# A minibinder for a Thermomonospora anti-sigma factor antagonist

Let's begin with the surface our binder covers. The target is an anti-sigma factor antagonist from Thermomonospora, and the site spans helices near its C-terminus, the loop between them, and a neighboring stretch of strand. Aromatic and aliphatic side chains lie there alongside charged ones.

The target's sequence: MLMRHENLSEVVVEDIVVDMVVVDSEHYAVVLLCGEIDSYTGPGLRSRLLELAEGAGRPLVLDMSGVSFCDGSALRMLTAIRRQCAERGVALAIVGLRPFLTNLFQAFGVHEHIPLCTALDEALWRLLPPSDDDVHAWLEARDQAG

Our starting design, a helical minibinder of 64 residues: MSVKEIIESVKEELRKEGVSEETVNEFEEIVLEMIANGASDAEIIRRMYFLDMIISDLHRYANQ

Predicted starting complex, target first:
């Protein structure tokens, strides 16, 4: 991960802690998830993620590097989020899955519908590829400053 | 500007913004890896633009 978000807020759901930290920019939103996603935490997390997806046509990245456990409710949550994102034109990717969860998600075909990326910069690169015009303008600004 | 000149320009910009030296070094390591793997100048410059944007965004939010 090129950079972890340093400005965190914690969401506690019952006895299982699910941290949800949002980096919200003009161009994308990143959600850092930590803890266990199961039948107790999943519905609340789903509701909050759907709210984020409703607000903008910006790409959404789920950083699951802090997620230690997922069950069938987590997979159902991800399916629901993917469908809502698709309806609203919100591109979605997952980053930072621990190896066990990567294997699990691949076994259940999650990767066929949601890109599973190693790091945030890889995910954002896929979801927000720079335009040639933007790169050229950036270079022009640097040459003029130089 | 050459790729090397752009690298140093981005590093200096990030430092002026207050980005940690650890993050500045990560930026440079990514770019140097691309050079070592034979990426074209165009690909490298495109990646540097992207990294500059992302690092600046995350740094701004972390300090606001």
């Amino acid at each position: 991960m090129l950079m972890r978000h340093e400005n965190l807020s914690e969401v506690v759901v019952e006895d299982i802690v699910v941290d949800m930290v949002v980096v919200d920019s003009e161009h994308y939103a990143v959600v850092l998830l930590c803890g266990e996603i199961d039948s107790y935490t999943g519905p609340g997390l789903r509701s909050r993620l759907l709210e984020l997806a409703e607000g903008a046509g910006r790409p959404l990245v789920l950083d699951m590097s802090g997620v230690s456990f997922c069950d069938g409710s987590a997979l159902r949550m991800l399916t629901a989020i993917r469908r809502q994102c698709a309806e609203r034109g919100v591109a979605l990717a997952i980053v930072g899955l621990r190896p066990f969860l990567t294997n699990l998600f691949q076994a259940f075909g999650v990767h066929e519908h949601i890109p599973l990326c190693t790091a945030l910069d890889e995910a954002l690169w896929r979801l927000l590829p720079p335009s040639d015009d933007d790169v050229h303008a950036w270079l022009e600004a640097r040459d003029q400053a130089g | 500007m050459s790729v090397k000149e752009i690298i140093e320009s981005v590093k200096e910009e990030l430092r002026k913004e207050g980005v940690s030296e650890e993050t500045v070094n990560e930026f440079e390591e990514i770019v140097l890896e691309m050079i070592a793997n034979g990426a074209s100048d165009a690909e490298i410059i495109r990646r540097m633009y992207f990294l500059d944007m992302i690092i600046s965004d995350l740094h701004r939010y972390a300090n606001q």

Every structure and binding outcome here is a computer prediction, and none comes from an experiment. We compare each candidate with the working design, the best one so far, and carry its changes forward only if it does better.

## The helices and their connecting loop

We start with M1Y, I6S, R46G and Y49H. The binder's M1 rests against the target's R142 and D143, and its I6 against W138 and L139. Binder R46 touches target W125, P130 and V135, hydrogen bonds to the P130 backbone, and forms a salt bridge with D132. Binder Y49 covers target P130, D134, V135 and W138.

The binder carrying these changes is predicted to underperform the start by a wide margin, and it has no reliable placement on the target. Stripping back side chains at several contact points probably costs too much, though we can't single one out.

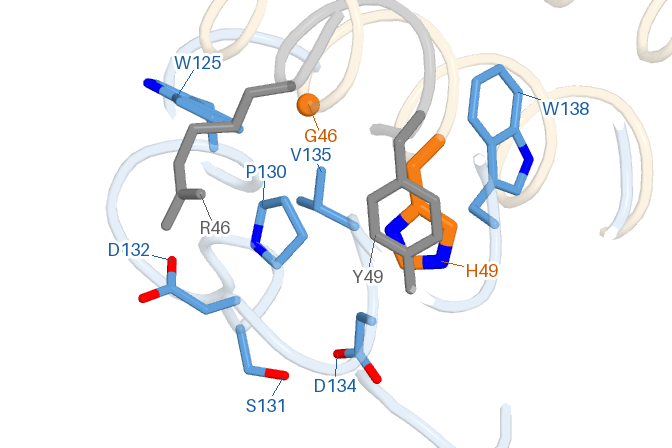
Binder changes Y49H and R46G near target W125, P130, D132 and W138, with old side chains gray, new ones orange and target residues blue. Each close-up shows one of several predicted models, with close polar atoms joined by dashes; only those that persist from model to model count as bonds in the text.

Next come R47Y and D57W. Binder R47 makes a salt bridge with target D121, while binder D57 hydrogen bonds to Y28 on the target's strand. This variant behaves as an improved binder in the prediction and becomes the working design.

The new Y47 lies against target W125. W57 spreads over target V23, D24, S25, Y28 and V30 and hydrogen bonds to the D24 backbone. Both rings plausibly bury more surface, and either could be responsible.

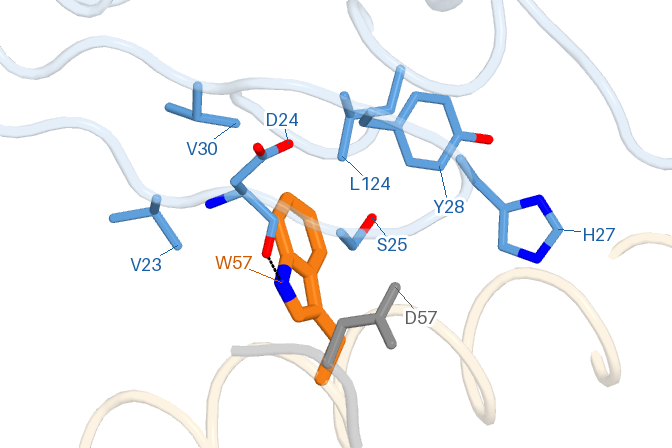
Binder change D57W with target V23, D24, S25, Y28 and V30.

Now the binder is altered by R46Y alone, replacing the arginine that spans target W125, P130, D132 and V135. Its predicted grip loosens.

Tyrosine still touches target V135 and hydrogen bonds to D132, but the salt bridge and the contacts with W125 and P130 are gone. A rigid, neutral ring seems to do only part of arginine's job.

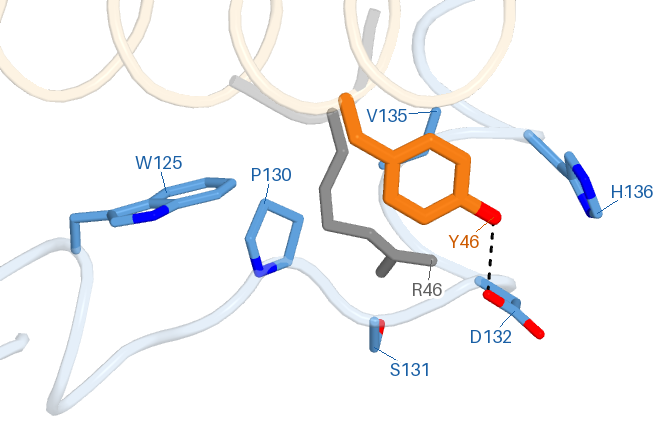
Binder change R46Y with target W125, P130, D132 and V135.

## From the strand across to the helices

Consider Y49F with W57V. Binder Y49 sits over target P130, D134, V135 and W138, and binder W57 covers the strand around target V23 and Y28. Applied together, these changes yield a far looser binder in the model.

F49 keeps the tyrosine's partners, whereas V57 reaches only target V23. That points toward position 57, where valine offers neither a broad face nor a side-chain hydrogen bond, although the paired change leaves this unproven.

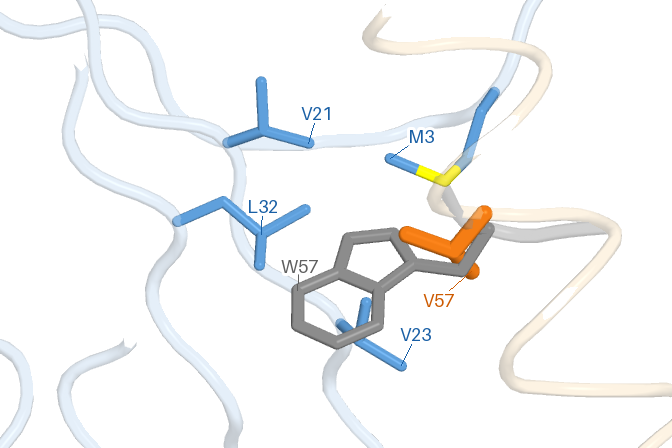
Binder change W57V near target V21 and V23, with the old binder laid onto the new pose.

Our next candidate combines R46K, Y49R, D52L and I54Y. Binder R46 and Y49 both meet target P130 and V135, and binder I54 touches target D121. Binder D52 hydrogen bonds to target W138 and pairs with the charge of R142.

This sequence is predicted to bind far more loosely, with no dependable pose. Losing the charge at position 52 and shortening the side chain at 46 are both plausible causes, but the changes can't be separated.

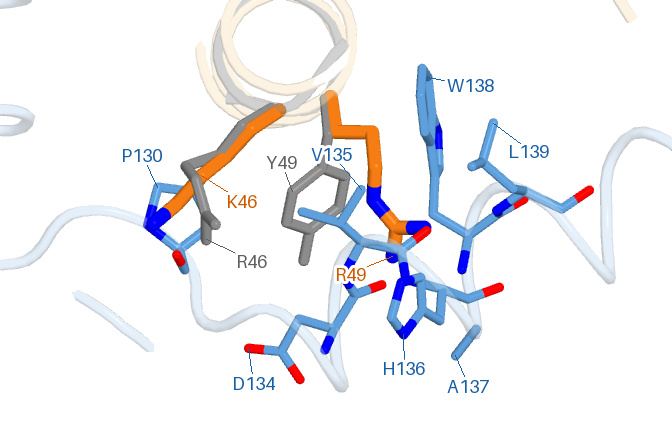
Binder changes R46K and Y49R near target P130, D134, V135 and W138, with the variant laid onto the earlier design's pose.

## Charged partners along the helices and loop

Take E13Q together with R46Y. Each original residue holds a salt bridge, binder E13 with target R142 and binder R46 with target D132. The binder carrying both changes falls far short of the working design in computed binding.

Q13 retains a hydrogen bond to target R142, and Y46 sits as it does without E13Q. Since R46Y alone costs less, we can infer that the negative charge at position 13 contributes something a neutral amide does not.

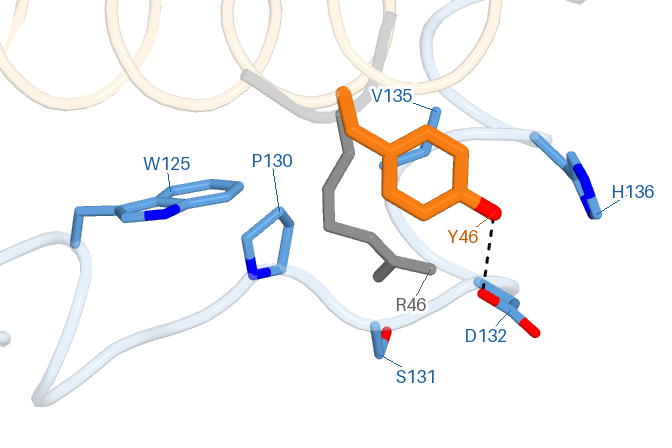
Binder change R46Y beside target P130, S131, D132 and V135.

Now we have M1K, R46L, Y47K and M53S. Binder M1 touches target R142 and D143, and binder R46 holds the loop around target P130. The binder's Y47 leans on target W125, and its M53 on target H27 and Y28.

The variant behaves as a severely compromised binder in the prediction, which finds no convincing arrangement for it. Leucine cannot make arginine's polar bonds, and the other changes may give up packing as well.

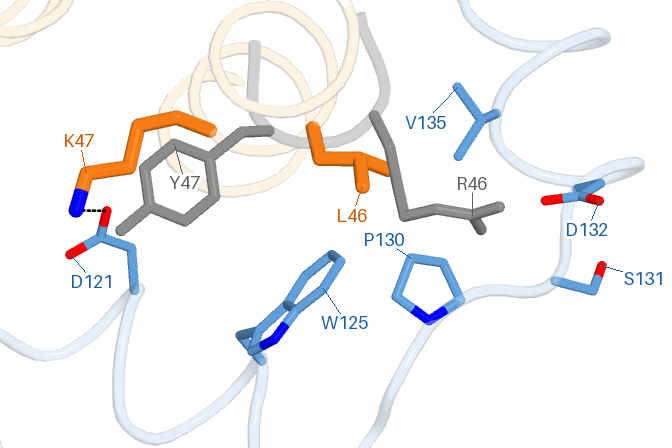
Binder changes R46L and Y47K with target D121, W125, P130 and D132.

Suppose the binder is altered only by R46A, at the residue that bonds to target D132 and the P130 backbone. Its modelled grip is greatly loosened, and no trustworthy pose remains.

This time the loss belongs to one position. Arginine apparently serves as an anchor, packing with its long stem and bonding with its charged tip. Tyrosine preserves some of that, and alanine is too short for either role.

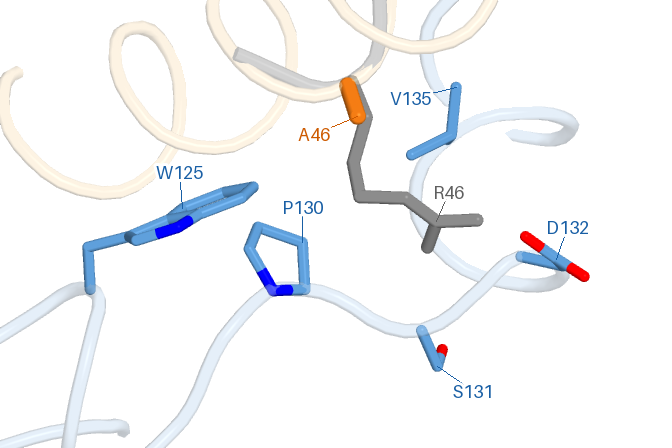
Binder change R46A near target W125, P130 and D132, with the variant laid onto the earlier design's pose.

## The patch around target W125 and the flanking contacts

We turn to F50L. The binder's phenylalanine sits among target D121, L124, W125 and P130. This change yields a tighter predicted binder, so it joins R47Y and D57W in the working design.

L50 still meets target D121, W125 and P130, and binder Y47 and L51 now settle against D121 too. Leucine may fit this largely nonpolar patch in a way that lets its neighbors come closer.

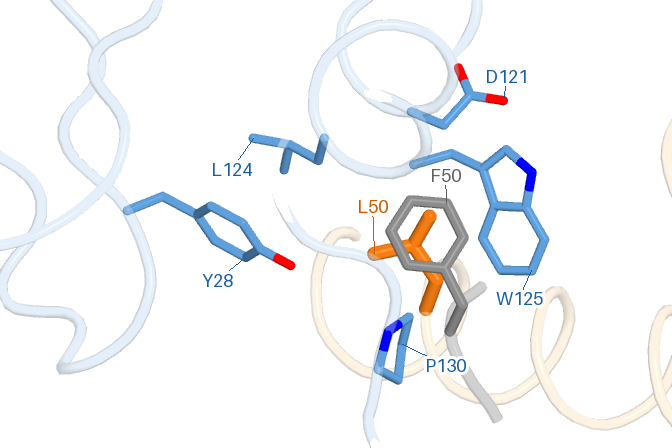
Binder change F50L with target D121, L124, W125 and P130.

The following candidate pairs T23R with L50I. Binder T23, on the second helix, hydrogen bonds to target E6, and L50 occupies the patch we just described. The sequence containing both is expected to bind far more loosely.

R23 finds no lasting partner. I50 touches target L124 and P130 but misses D121 and W125, and binder Y49 loses target V135. Isoleucine's branch near the backbone may fit poorly, though the lost hydrogen bond could matter too.

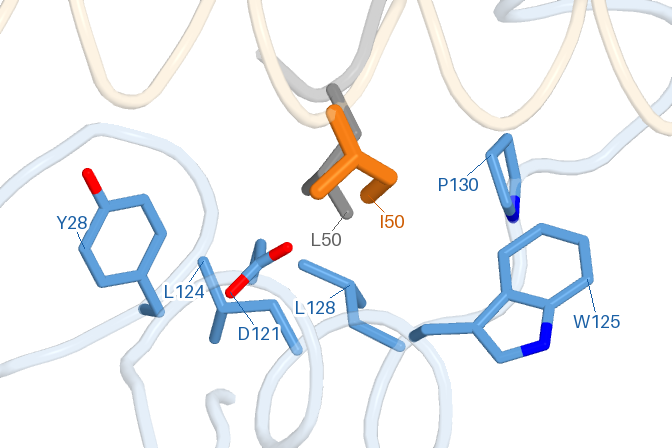
Binder change L50I with target D121, L124, W125 and P130.

Now consider E13A and E26M. Binder E13 pairs with target R142, while binder E26 touches the target's M1 and L2 and hydrogen bonds to the L2 backbone. With these changes, the binder is predicted to underperform the working design badly.

Its position is too uncertain for us to read new contacts. The result fits a role for the salt bridge at position 13, without excluding an effect of E26M.

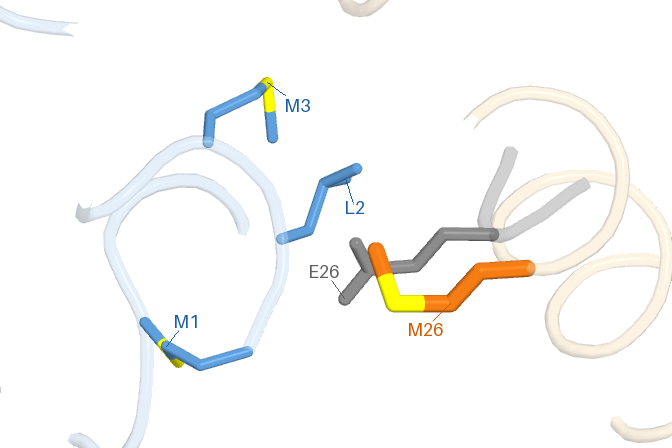
Binder change E26M near target M1, L2 and M3, with the variant laid onto the earlier design's pose.

## Along the binder's third helix

Next we take A39V, Y49A, W57D and L58A. Binder A39 lies in a loop without a regular target partner, and binder Y49 covers target P130, D134, V135 and W138. At this stage the binder's W57 touches target V23, S25 and V30, and its L58 touches target M3 and N7. The variant behaves as an improved binder in the model, and all four changes enter the working design.

A49 touches only target W138, while V39 and A58 make no persistent contact. D57 hydrogen bonds to target S25 and Y28. Elsewhere, binder R46 adds a hydrogen bond to the target's S131 backbone, binder M48 reaches target W138, and binder V10 reaches target R142. Smaller side chains may let the helix seat more closely, but the credit belongs to the set.

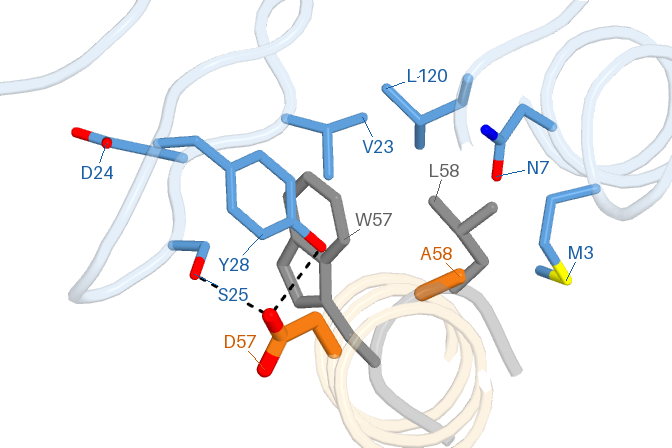
Binder changes W57D and L58A with target M3, N7, V23, S25 and Y28.

The binder is now altered by M48L and L50Y. Its M48 rests on target W138, and its L50 currently contacts target D121, L124, W125 and P130. The predicted grip loosens sharply.

No clear pose emerges. Given leucine's advantage over phenylalanine, tyrosine may crowd position 50, although the change at 48 could also disturb the packing.

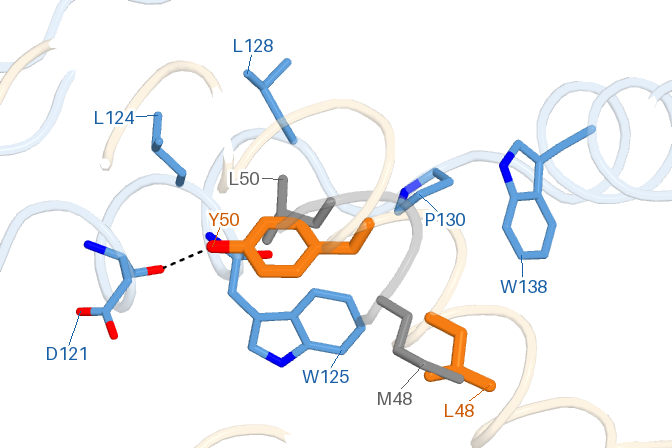
Binder changes L50Y and M48L with target L124, W125, P130 and W138.

Another candidate brings I30N, I45W, I54M and I55V. Binder I30 only grazes target D121, and binder I55 has no consistent partner. The binder's I45 lies against target L139, and its I54 against target L120, D121 and L124.

Together these yield a much looser predicted binder that cannot be placed reliably. Tryptophan might be too bulky at 45, or asparagine might destabilize the binder's second helix, but we have no contacts to decide by.

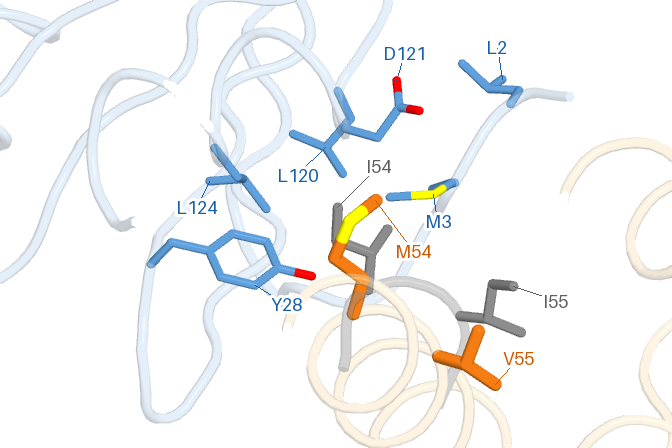
Binder changes I54M and I55V with target L120, D121 and L124.

Then there is L51E, at a binder leucine that rests against target D121. This sequence is computed to bind far more loosely and has no well-defined pose.

The change stands alone, and the likely explanation is simple: it removes nonpolar packing and puts a negative charge beside the target's aspartate.

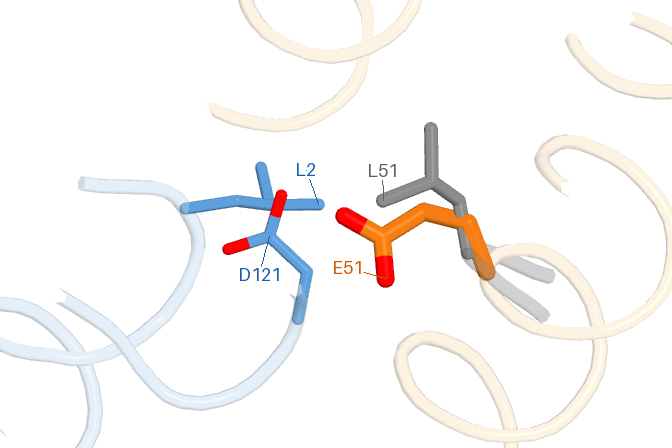
Binder change L51E near target L2 and D121, with the variant laid onto the earlier design's pose.

Now take M1I, E26R, L50V and Y61F. In the working design, binder M1 just brushes target R142 and D143, and binder E26 has no stable contact. The binder's L50 fills the patch at target W125, and its Y61 touches target V23. The binder carrying this set is predicted to underperform the working design by a long way.

F61 meets target H5, V21 and V23, while I1 and R26 contribute little or no contact. V50 keeps target W125 and P130 but loses D121 and L124. Binder S9 loses its hydrogen bond to target R142, binder V10 its packing there, and binder D57 its hydrogen bond to target S25. Valine may be too short for position 50, though the losses are spread across the interface.

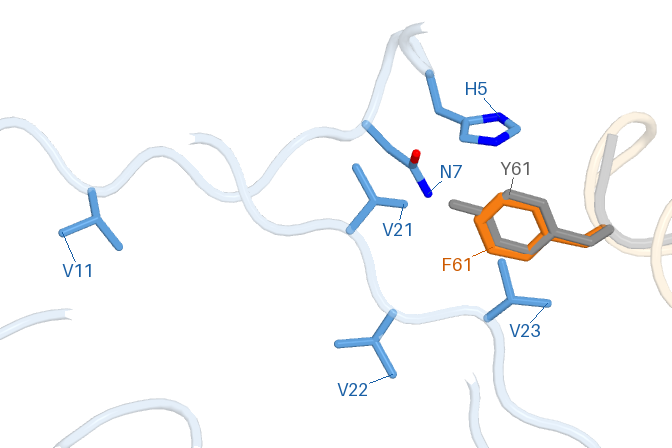
Binder change Y61F with target H5, V21 and V23.

## The whole interface

The best design of the series is the candidate that adds A39V, Y49A, W57D and L58A, and its predicted binding is far better than the start's. It differs from the start by A39V, R47Y, Y49A, F50L and L58A, with aspartate back at position 57.

Its sequence: MSVKEIIESVKEELRKEGVSEETVNEFEEIVLEMIANGVSDAEIIRYMALLDMIISDAHRYANQ

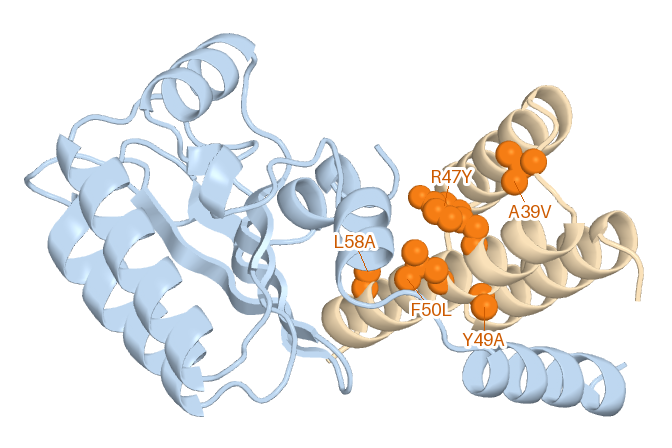
The whole final complex, with the target pale blue, the binder pale orange and side chains that differ from the start as orange spheres.

So what does this target want? The predictions favor an interface carried mainly by the binder's third helix. The clearest preference is for arginine at 46, which lies against target W125, P130 and V135 while bonding to the loop backbone and D132. Leucine is favored over phenylalanine at binder position 50, and over glutamate at 51, beside target D121. Isoleucine, valine and tyrosine at 50 appear only in much weaker predicted binders, though always with other changes.

Around target W138, L139 and R142, the favored design supplies nonpolar packing from its I6, V10, I45 and M48, and acidic partners for R142 from its E13 and D52. It also sets Y47 against target W125, a small alanine at 49, and D57 within hydrogen-bonding reach of target S25 and Y28. These choices are supported only in combination.

The predictions argue against replacing the binder's R46, neutralizing its partners for target R142, or placing an acid against target D121. They favor side chains that match the local shape and charge, even when those side chains are smaller.